# Substitutions in a nanobody designed against a bacterial FHA domain-containing protein

Target, a bacterial FHA domain-containing protein: MAHRYKLGKGETCSLLVEEESISPEHAVFIDCGDYLRIEDISKNGTYLVRHSVRRRLTKHVIEPLRNDDVLFFGYMDQAFDVHEIFSQIKAMRLPVGSQRVRCGVHGIIHMENKRCPLCPP

Starting nanobody, numbered sequentially along the chain: QVQLQESGGGLVEAGGSLRLSCLGSGLTSNFKNTGWFRQAPGKEREFVASITLSGSLKNYADSVKGRFTISRDNAKNTVYLQMSSLKPEDTAVYYCAGWDDDGHYVWGQGTQVTVSS

Predicted starting complex, target first:
């Protein structure tokens, strides 16, 4: 199921950014499993930097994001790395016990709700 | 090696407040993301709140928005969960977690929060 995550300073937003130039509902992130899509819905704009080229997203147009993209919201100087935003969204997925984890002892990747096959029970 | 230790849990009456703390070595150097999860008896562990290393992005489950506040003090290597307006359905073991962008998690041992009516 594709989930939508609203970013903004308003109480309805799952992704909260508390800055003056941010709209109460600023942008919508769409979790497509392996990547994110974004829709700008803001007053002051959302800006995408890709390979050092900065452009303003077209309001109400859904676009795909790449993990190495950087976003700026409104007039903020703070850069938001798309891969960091995506990792926050991945943490919000339910149920959490189904995430993949790496065993700290053996390095085996296993489901969070299962033990590492090399660890004693 | 990263280790996480929760504290601040306990018994509190409905409508009350608690502040949970998560102390960890390497929180600022090894993990960009820190958050709180909870598990009630007979339920799966669920997301509660998270915060980025800079503190510029905070995230909340719908069930706790407006009642819980996550924050961090990077000088103390500590992440906090301020819980207000507590309800009996908030009763759970609360776990601190840190994770990298690849989805590799480190978990604390948990702290019990019990909200009585």
């Amino acid at each position: 199921m594709a989930h939508r995550y609203k970013l903004g300073k308003g109480e309805t937003c799952s992704l909260l950014v508390e800055e003056e130039s941010i709209s109460p509902e600023h942008a919508v992130f769409i979790d497509c499993g392996d990547y994110l899509r974004i829709e700008d819905i803001s007053k002051n704009g959302t800006y995408l930097v890709r390979h050092s080229v900065r452009r303003r997203l077209t309001k109400h147009v859904i676009e795909p994001l790449r993990n190495d993209d950087v976003l700026f919201f409104g007039y903020m100087d703070q850069a938001f790395d798309v891969h960091e935003i995506f990792s926050q969204i991945k943490a919000m997925r339910l149920p959490v016990g189904s995430q993949r984890v790496r065993c700290g002892v053996h390095g085996i990747i296993h489901m969070e709700n299962k033990r590492c096959p090399l660890c004693p029970p | 090696q990263v280790q996480l230790q929760e504290s601040g849990g306990g018994l509190v009456e409905a409508g009350g407040s608690l502040r949970l703390s998560c102390l960890g070595s390497g929180l600022t150097s090894n993990f960009k993301n820190t958050g709180w999860f909870r598990q009630a008896p007979g339920k799966e562990r669920e997301f509660v709140a998270s915060i980025t290393l800079s503190g510029s992005l905070k995230n909340y489950a719908d069930s706790v928005k407006g009642r819980f506040t996550i924050s961090r003090d990077n000088a103390k290597n500590t992440v906090y969960l301020q819980m207000s307006s507590l309800k009996p359905e908030d009763t759970a073991v609360y776990y601190c977690a840190g994770w990298d962008d690849d989805g590799h998690y480190v978990w604390g041992q948990g702290t019990q929060v019990t909200v009585s009516s």

All structures and effects described here were predicted by computation, and none was measured experimentally.

Step 1. Lys32Asn, Asn33Lys and Trp99Tyr were made in the starting nanobody, the first parent. In CDR1, Lys32 had grazed target His83 and Glu84, and Asn33 had hydrogen-bonded to target Gln88. In CDR3, Trp99 had bonded to the target's Ser87 backbone and rested against its Ala91. The combination was predicted to be very harmful. No reliable binding pose emerged, so contacts could not identify the cause.

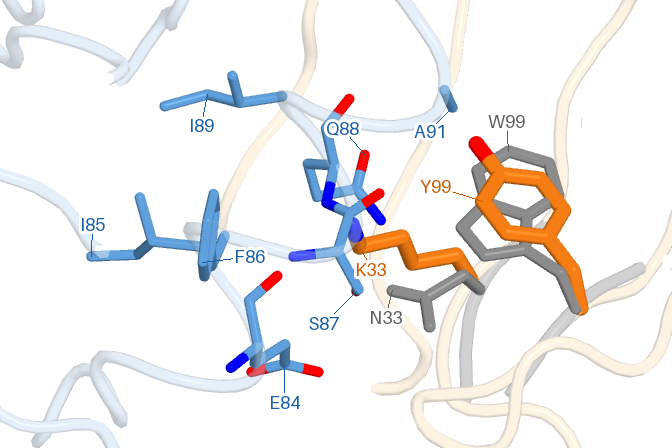
Trp99Tyr and Asn33Lys are overlaid on the parent's pose, with old side chains in gray, new ones in orange and target residues, including Ser87, Gln88 and Ala91, in blue. Only one of the repeated predictions is pictured each time, with dashes for its possible hydrogen bonds; only those that persist from model to model count as bonds in the text.

Step 2. Ile51Val, Ser54Arg and Leu57Val altered CDR2. Ile51 and Ser54 had lightly touched target Gln88 and Gln78, respectively, while Leu57 had lain against target Leu15. The modelled interface deteriorated sharply, and the nanobody could not be placed with confidence. Valine may have been too short to reach target Leu15, although its effect was not isolated.

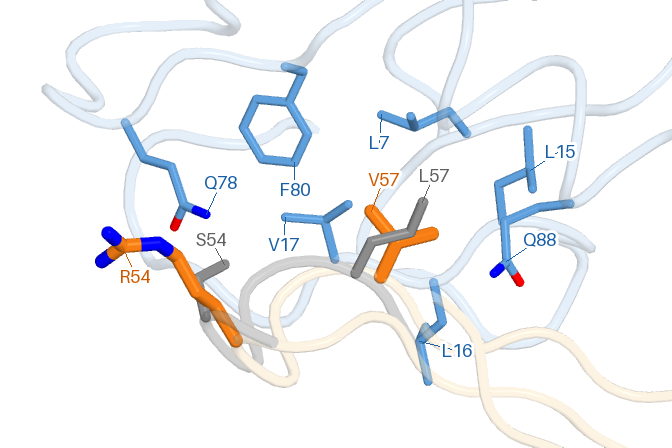
Leu57Val and Ser54Arg are shown with target Leu15, Gln78 and Phe80.

Step 3. Ser56Trp replaced a small CDR2 residue that had contacted target Gln78 and Phe80. Predicted binding was stronger, and this variant became the parent. Tryptophan kept both contacts and also reached target Glu19 and Met76, while binder Leu57 gained contact with target Ile85. The broad indole ring probably covered a partly hydrophobic surface that serine had left exposed.

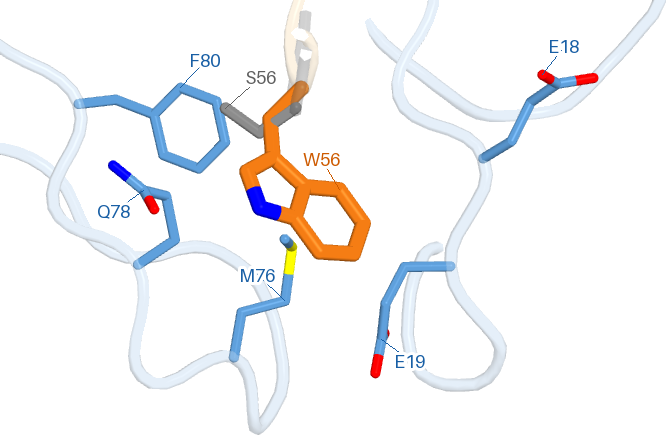
Ser56Trp is shown with target Glu19, Met76, Gln78 and Phe80.

Step 4. Asn33Asp in CDR1 accompanied Tyr105Gly and Val106Ala in CDR3. Asn33 had hydrogen-bonded to target Ser87 and Gln88. Tyr105 had contacted target Gln99 and paired backbones with target Arg100, whereas Val106 had no consistent partner. The set was predicted to be strongly deleterious and gave no dependable pose. Aspartate may have been repelled by target Glu84, or glycine may have loosened the backbone pairing.

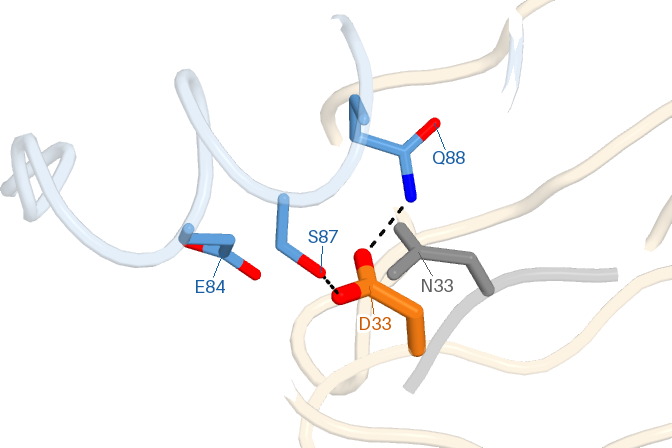
Asn33Asp is shown with target Glu84, Ser87 and Gln88.

Step 5. Thr52Ser in CDR2 was paired with Asp101Gln in CDR3. Thr52 had sat against target Glu84 and Gln88, and Asp101 had touched and hydrogen-bonded to target His83. The modelled interface improved, and both substitutions were carried forward. Gln101 preserved the interactions with target His83, Ser52 only grazed its former partners, and the backbone of binder Leu53 gained a hydrogen bond to target Glu84. Either less crowding or less negative charge near that glutamate could have helped.

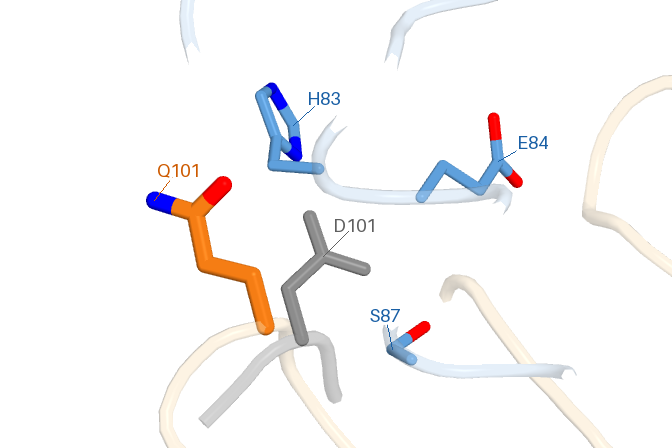
Asp101Gln is shown with target His83, Glu84 and Ser87.

Step 6. Ser54Gly and Tyr105Thr replaced a serine that had brushed target Gln78 and a tyrosine that, in this parent, had leaned on target Leu94. Predicted binding was much weaker. Neither new residue held a consistent contact, and binder Leu53 lost its backbone bond, although binder Trp56 gained a hydrogen bond to target Gln78. Loss of the aromatic ring, shared with step 4, was a plausible contributor.

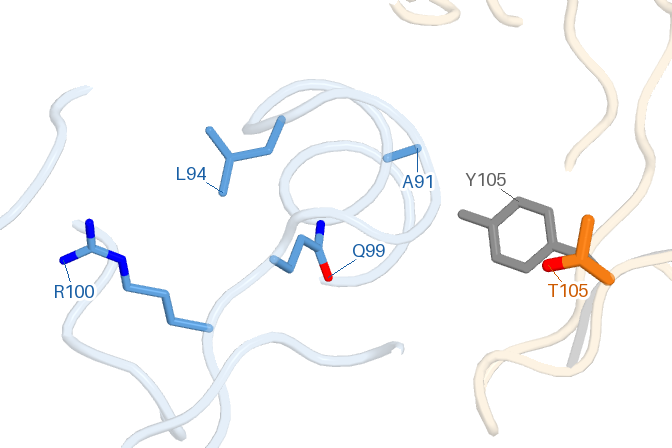
Tyr105Thr is shown with target Leu94, Gln99 and Arg100.

Step 7. Ser50His changed a CDR2 residue that had hydrogen-bonded to target Gln88. This single substitution was predicted to be highly deleterious. Histidine pressed against that glutamine and bonded to its backbone instead. Binder Leu53 lost its backbone bond, while binder His104 gained contacts with target Arg100 and Ile109, and binder Tyr105 paired backbones with that arginine. The added contacts did not explain the result, but the ring may have crowded target Gln88.

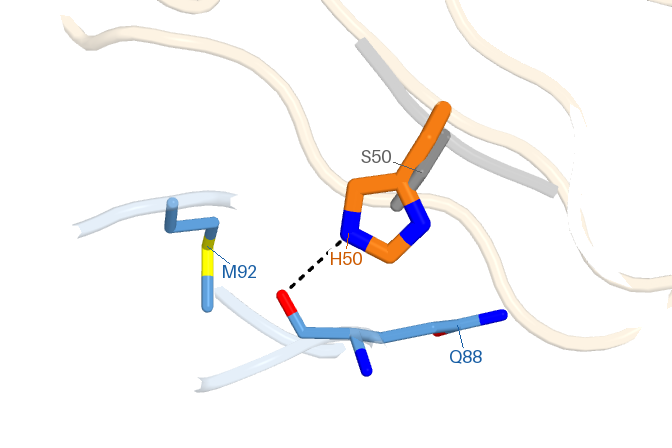
Ser50His is shown with target Gln88 and Met92.

Step 8. Ser50Leu, Ile51Arg and Leu57Asp were combined in CDR2. Ser50 had bonded to target Gln88, Ile51 had grazed it, and Leu57 had nestled among target Leu15, Ile85 and Gln88. The modelled interface deteriorated severely, leaving no trustworthy pose. A carboxylate on a hydrophobic patch and extra bulk at binder position 50 were both possible causes.

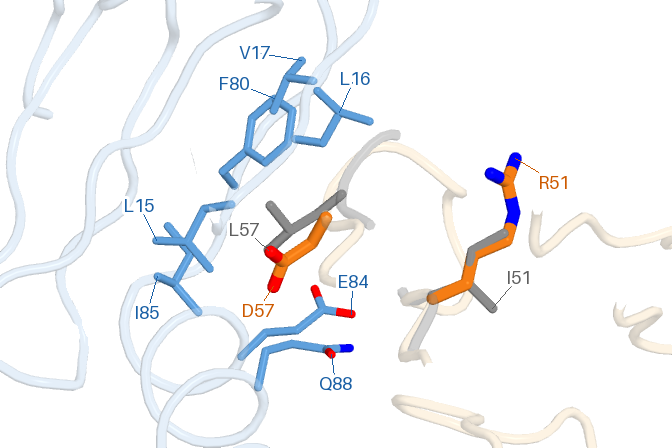
Leu57Asp and Ile51Arg are overlaid on the parent's pose with target Leu15, Ile85 and Gln88.

Step 9. Ser52Arg and Asn59Met also fell in CDR2. Ser52 had skimmed target Glu84 and Gln88, while Asn59 had hydrogen-bonded to the target's Gln88 and touched its Met92. The pair was predicted to be very harmful, even though Arg52 formed a salt bridge with target Glu84 and Met59 contacted target Tyr5, Leu15, Gln88, Ile89 and Met92. Target Gln88 lost its hydrogen bonds from binder positions 33 and 59, and binder Leu57 parted from target Ile85. These losses may have outweighed the gains.

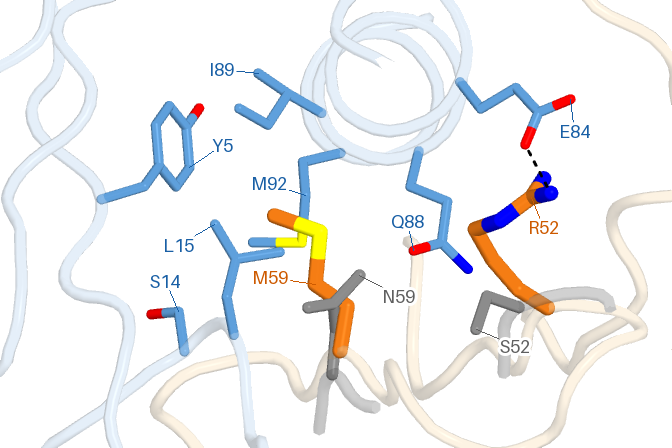
Asn59Met and Ser52Arg are shown with target Leu15, Glu84, Gln88 and Met92.

Step 10. Ile51His and Asn59Tyr replaced an isoleucine that had grazed target Gln88 and the asparagine that had bonded to it. Together they were predicted to be neutral, and the parent was retained. His51 remained peripheral, and Tyr59 lay against target Leu15, Gln88 and Met92 without the hydrogen bond. Aromatic packing and a new salt bridge between binder Lys32 and target Glu84 may have compensated.

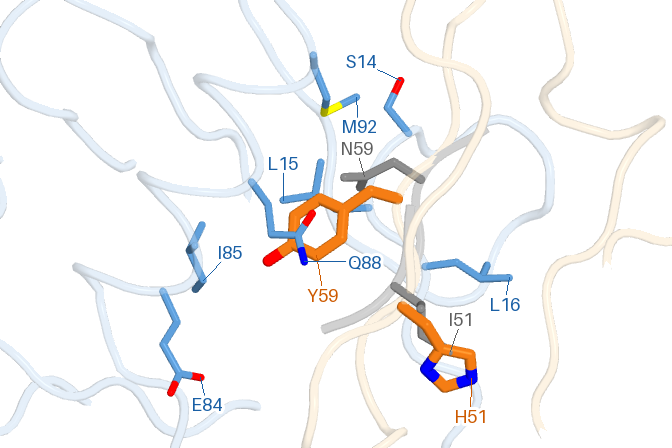
Asn59Tyr and Ile51His are shown with target Leu15, Gln88 and Met92.

Step 11. Asn33Tyr, Trp56Val and Trp99Asn spanned all three CDRs. Asn33 had bonded to target Ser87 and Gln88, Trp56 had covered target Glu19, Met76, Gln78 and Phe80, and Trp99 had contacted target Ala91. Predicted binding was far weaker. Tyr33 touched target Gln88 without hydrogen bonding, Val56 reached only target Phe80, and Asn99 had no stable partner. Binder Gln101 also left target His83. New salt bridges from binder Asp100 and Asp102 to target Arg102 apparently could not offset these losses.

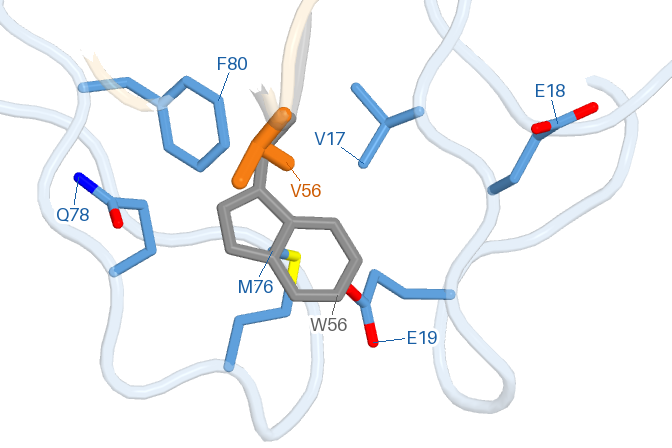
Trp56Val is shown with target Glu19, Met76, Gln78 and Phe80.

Step 12. Trp56Ser alone removed the ring that had spanned target Glu19, Met76, Gln78 and Phe80. The reversion was predicted to be harmful. Of these partners, serine retained only Phe80, supporting the inference that tryptophan contributed through its wider coverage.

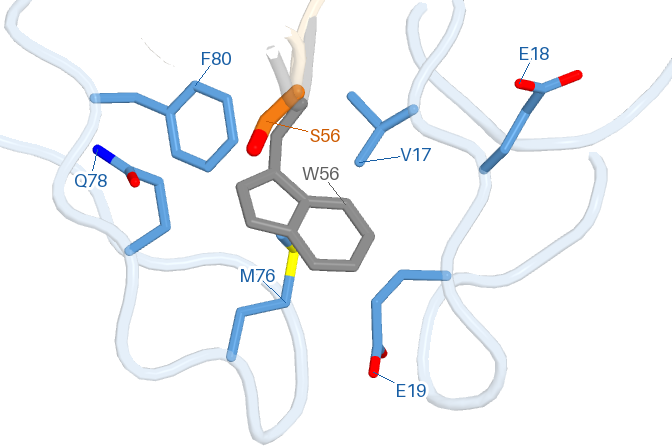
Trp56Ser is shown with target Glu19, Met76, Gln78 and Phe80.

Step 13. Thr28Pro in CDR1 joined Ser50Gly and Leu53Arg in CDR2. Thr28 had lacked a regular partner, Ser50 had hydrogen-bonded to target Gln88, and the Leu53 backbone had bonded to target Glu84. The combination was predicted to be beneficial and became the parent. Pro28, Gly50 and Arg53 only brushed target Arg102, Gln88 and Glu84, respectively. However, binder Asn33 gained a bond to the target's Glu84 backbone, binder Phe47 met target Ala91, and binder Leu57 reached target Phe80. Glycine may have allowed closer seating, consistent with the results for histidine and leucine there, but no substitution was isolated.

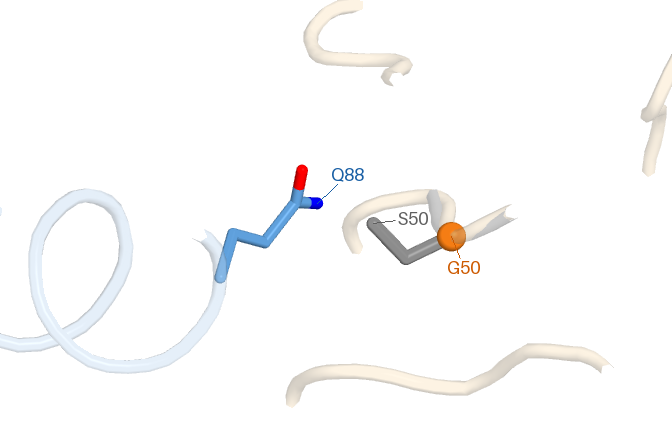
Ser50Gly is shown with target Gln88.

Step 14. Phe31Leu, Trp56Ser and Tyr105Phe were introduced together. Phe31 in CDR1 had rested on target Arg102, and Trp56 had covered the patch around target Met76. Tyr105 had touched target Gln99 and paired backbones with target Arg100 and Arg102. The modelled interface deteriorated. Leu31 made no persistent contact, Ser56 kept only target Phe80, and Phe105 touched target Ala91 and Gln99 without the backbone pairing. Given step 12, losing tryptophan may have been sufficient to cause the decline.

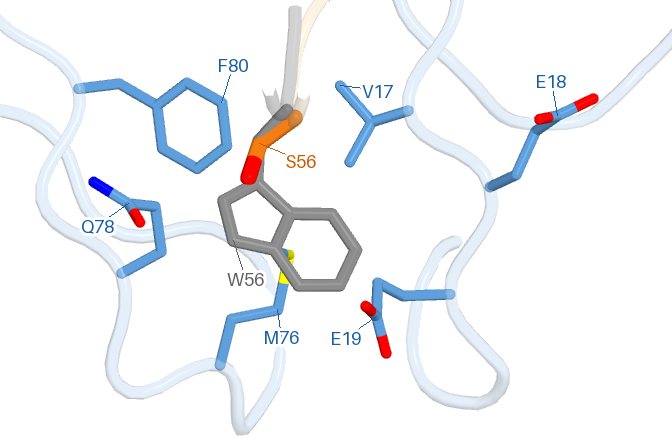
Trp56Ser is drawn beside target Glu19, Met76, Gln78 and Phe80.

Step 15. Leu57Ala and Lys58Glu changed adjacent CDR2 residues. Leu57 had contacted target Leu15, Phe80, Ile85 and Gln88, and Lys58 had paired backbones with Leu16 in a target strand. Predicted binding was much weaker, and no pose could be assigned reliably. Alanine probably left the hydrophobic patch unfilled, and glutamate may have been disfavored near target Glu18.

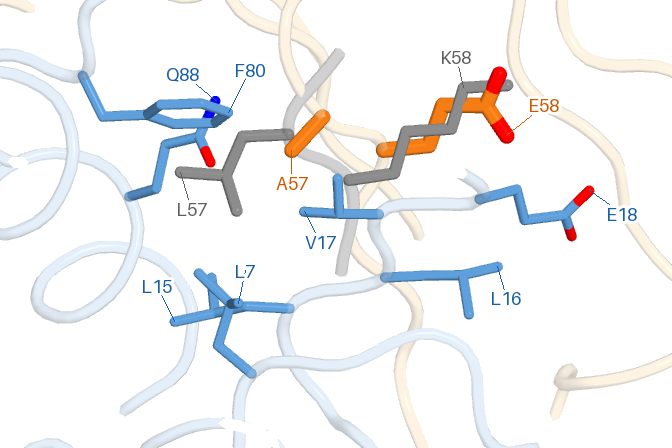
Leu57Ala and Lys58Glu are shown with target Leu15, Leu16, Glu18 and Phe80.

Step 16. Trp56Ser was made alone in the parent from step 13, where tryptophan had still covered target Glu19, Met76, Gln78 and Phe80. It was predicted to be deleterious. Serine again contacted only target Phe80, and hydrogen bonds from binder Leu57 and Lys65 to target Gln88 and Glu11, respectively, were lost. The ring may therefore also have steadied neighboring contacts.

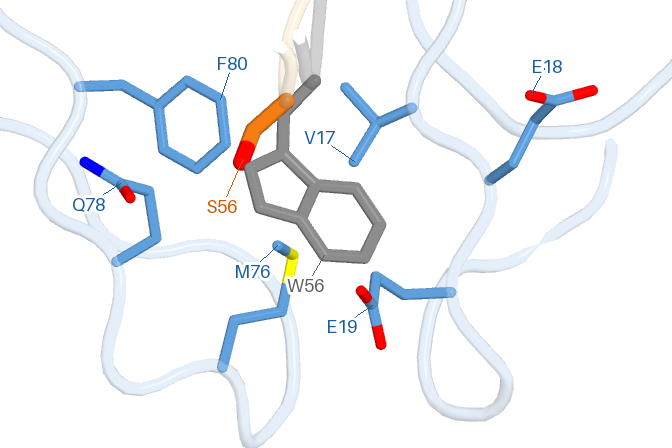
Trp56Ser appears with target Glu19, Met76, Gln78 and Phe80.

The best design came from step 13 and carried Thr28Pro, Ser50Gly, Thr52Ser, Leu53Arg, Ser56Trp and Asp101Gln. Its interface was modelled with confidence, and its predicted binding was far stronger than that of the starting nanobody.

Final sequence: QVQLQESGGGLVEAGGSLRLSCLGSGLPSNFKNTGWFRQAPGKEREFVAGISRSGWLKNYADSVKGRFTISRDNAKNTVYLQMSSLKPEDTAVYYCAGWDQDGHYVWGQGTQVTVSS

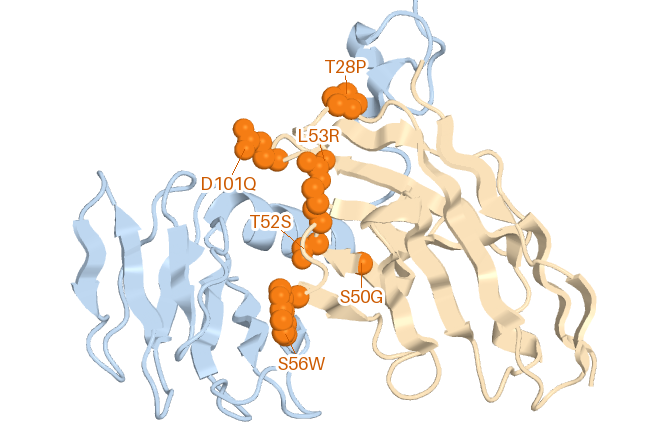
The final complex is shown with the target in pale blue, the binder in pale orange and the side chains that differ from the start as orange spheres.

Overall, the predictions favored an interface built around CDR2. The clearest preference was for a large aromatic residue at binder position 56, covering target Glu19, Met76, Gln78 and Phe80. Combined substitutions also pointed to leucine at binder position 57, against target Leu15, Phe80 and Ile85, beside the backbone pairing of binder Lys58 with target Leu16.

Around the target helix bearing Gln88, the models favored small residues at binder positions 50 and 52 and hydrogen-bonding asparagines at 33 and 59, although tyrosine at 59 was tolerated alongside Ile51His. In CDR3, the favored design placed Trp99 on target Ser87 and Ala91, Gln101 on target His83, and Tyr105 along the target strand bearing Arg100 and Arg102, though none of these positions was varied alone.

The predictions argued directly against serine at binder position 56 and histidine at 50. Less directly, they argued against shortening or charging Leu57, replacing Asn33, and removing the rings at 99 and 105. Added contacts or salt bridges did not by themselves ensure stronger predicted binding.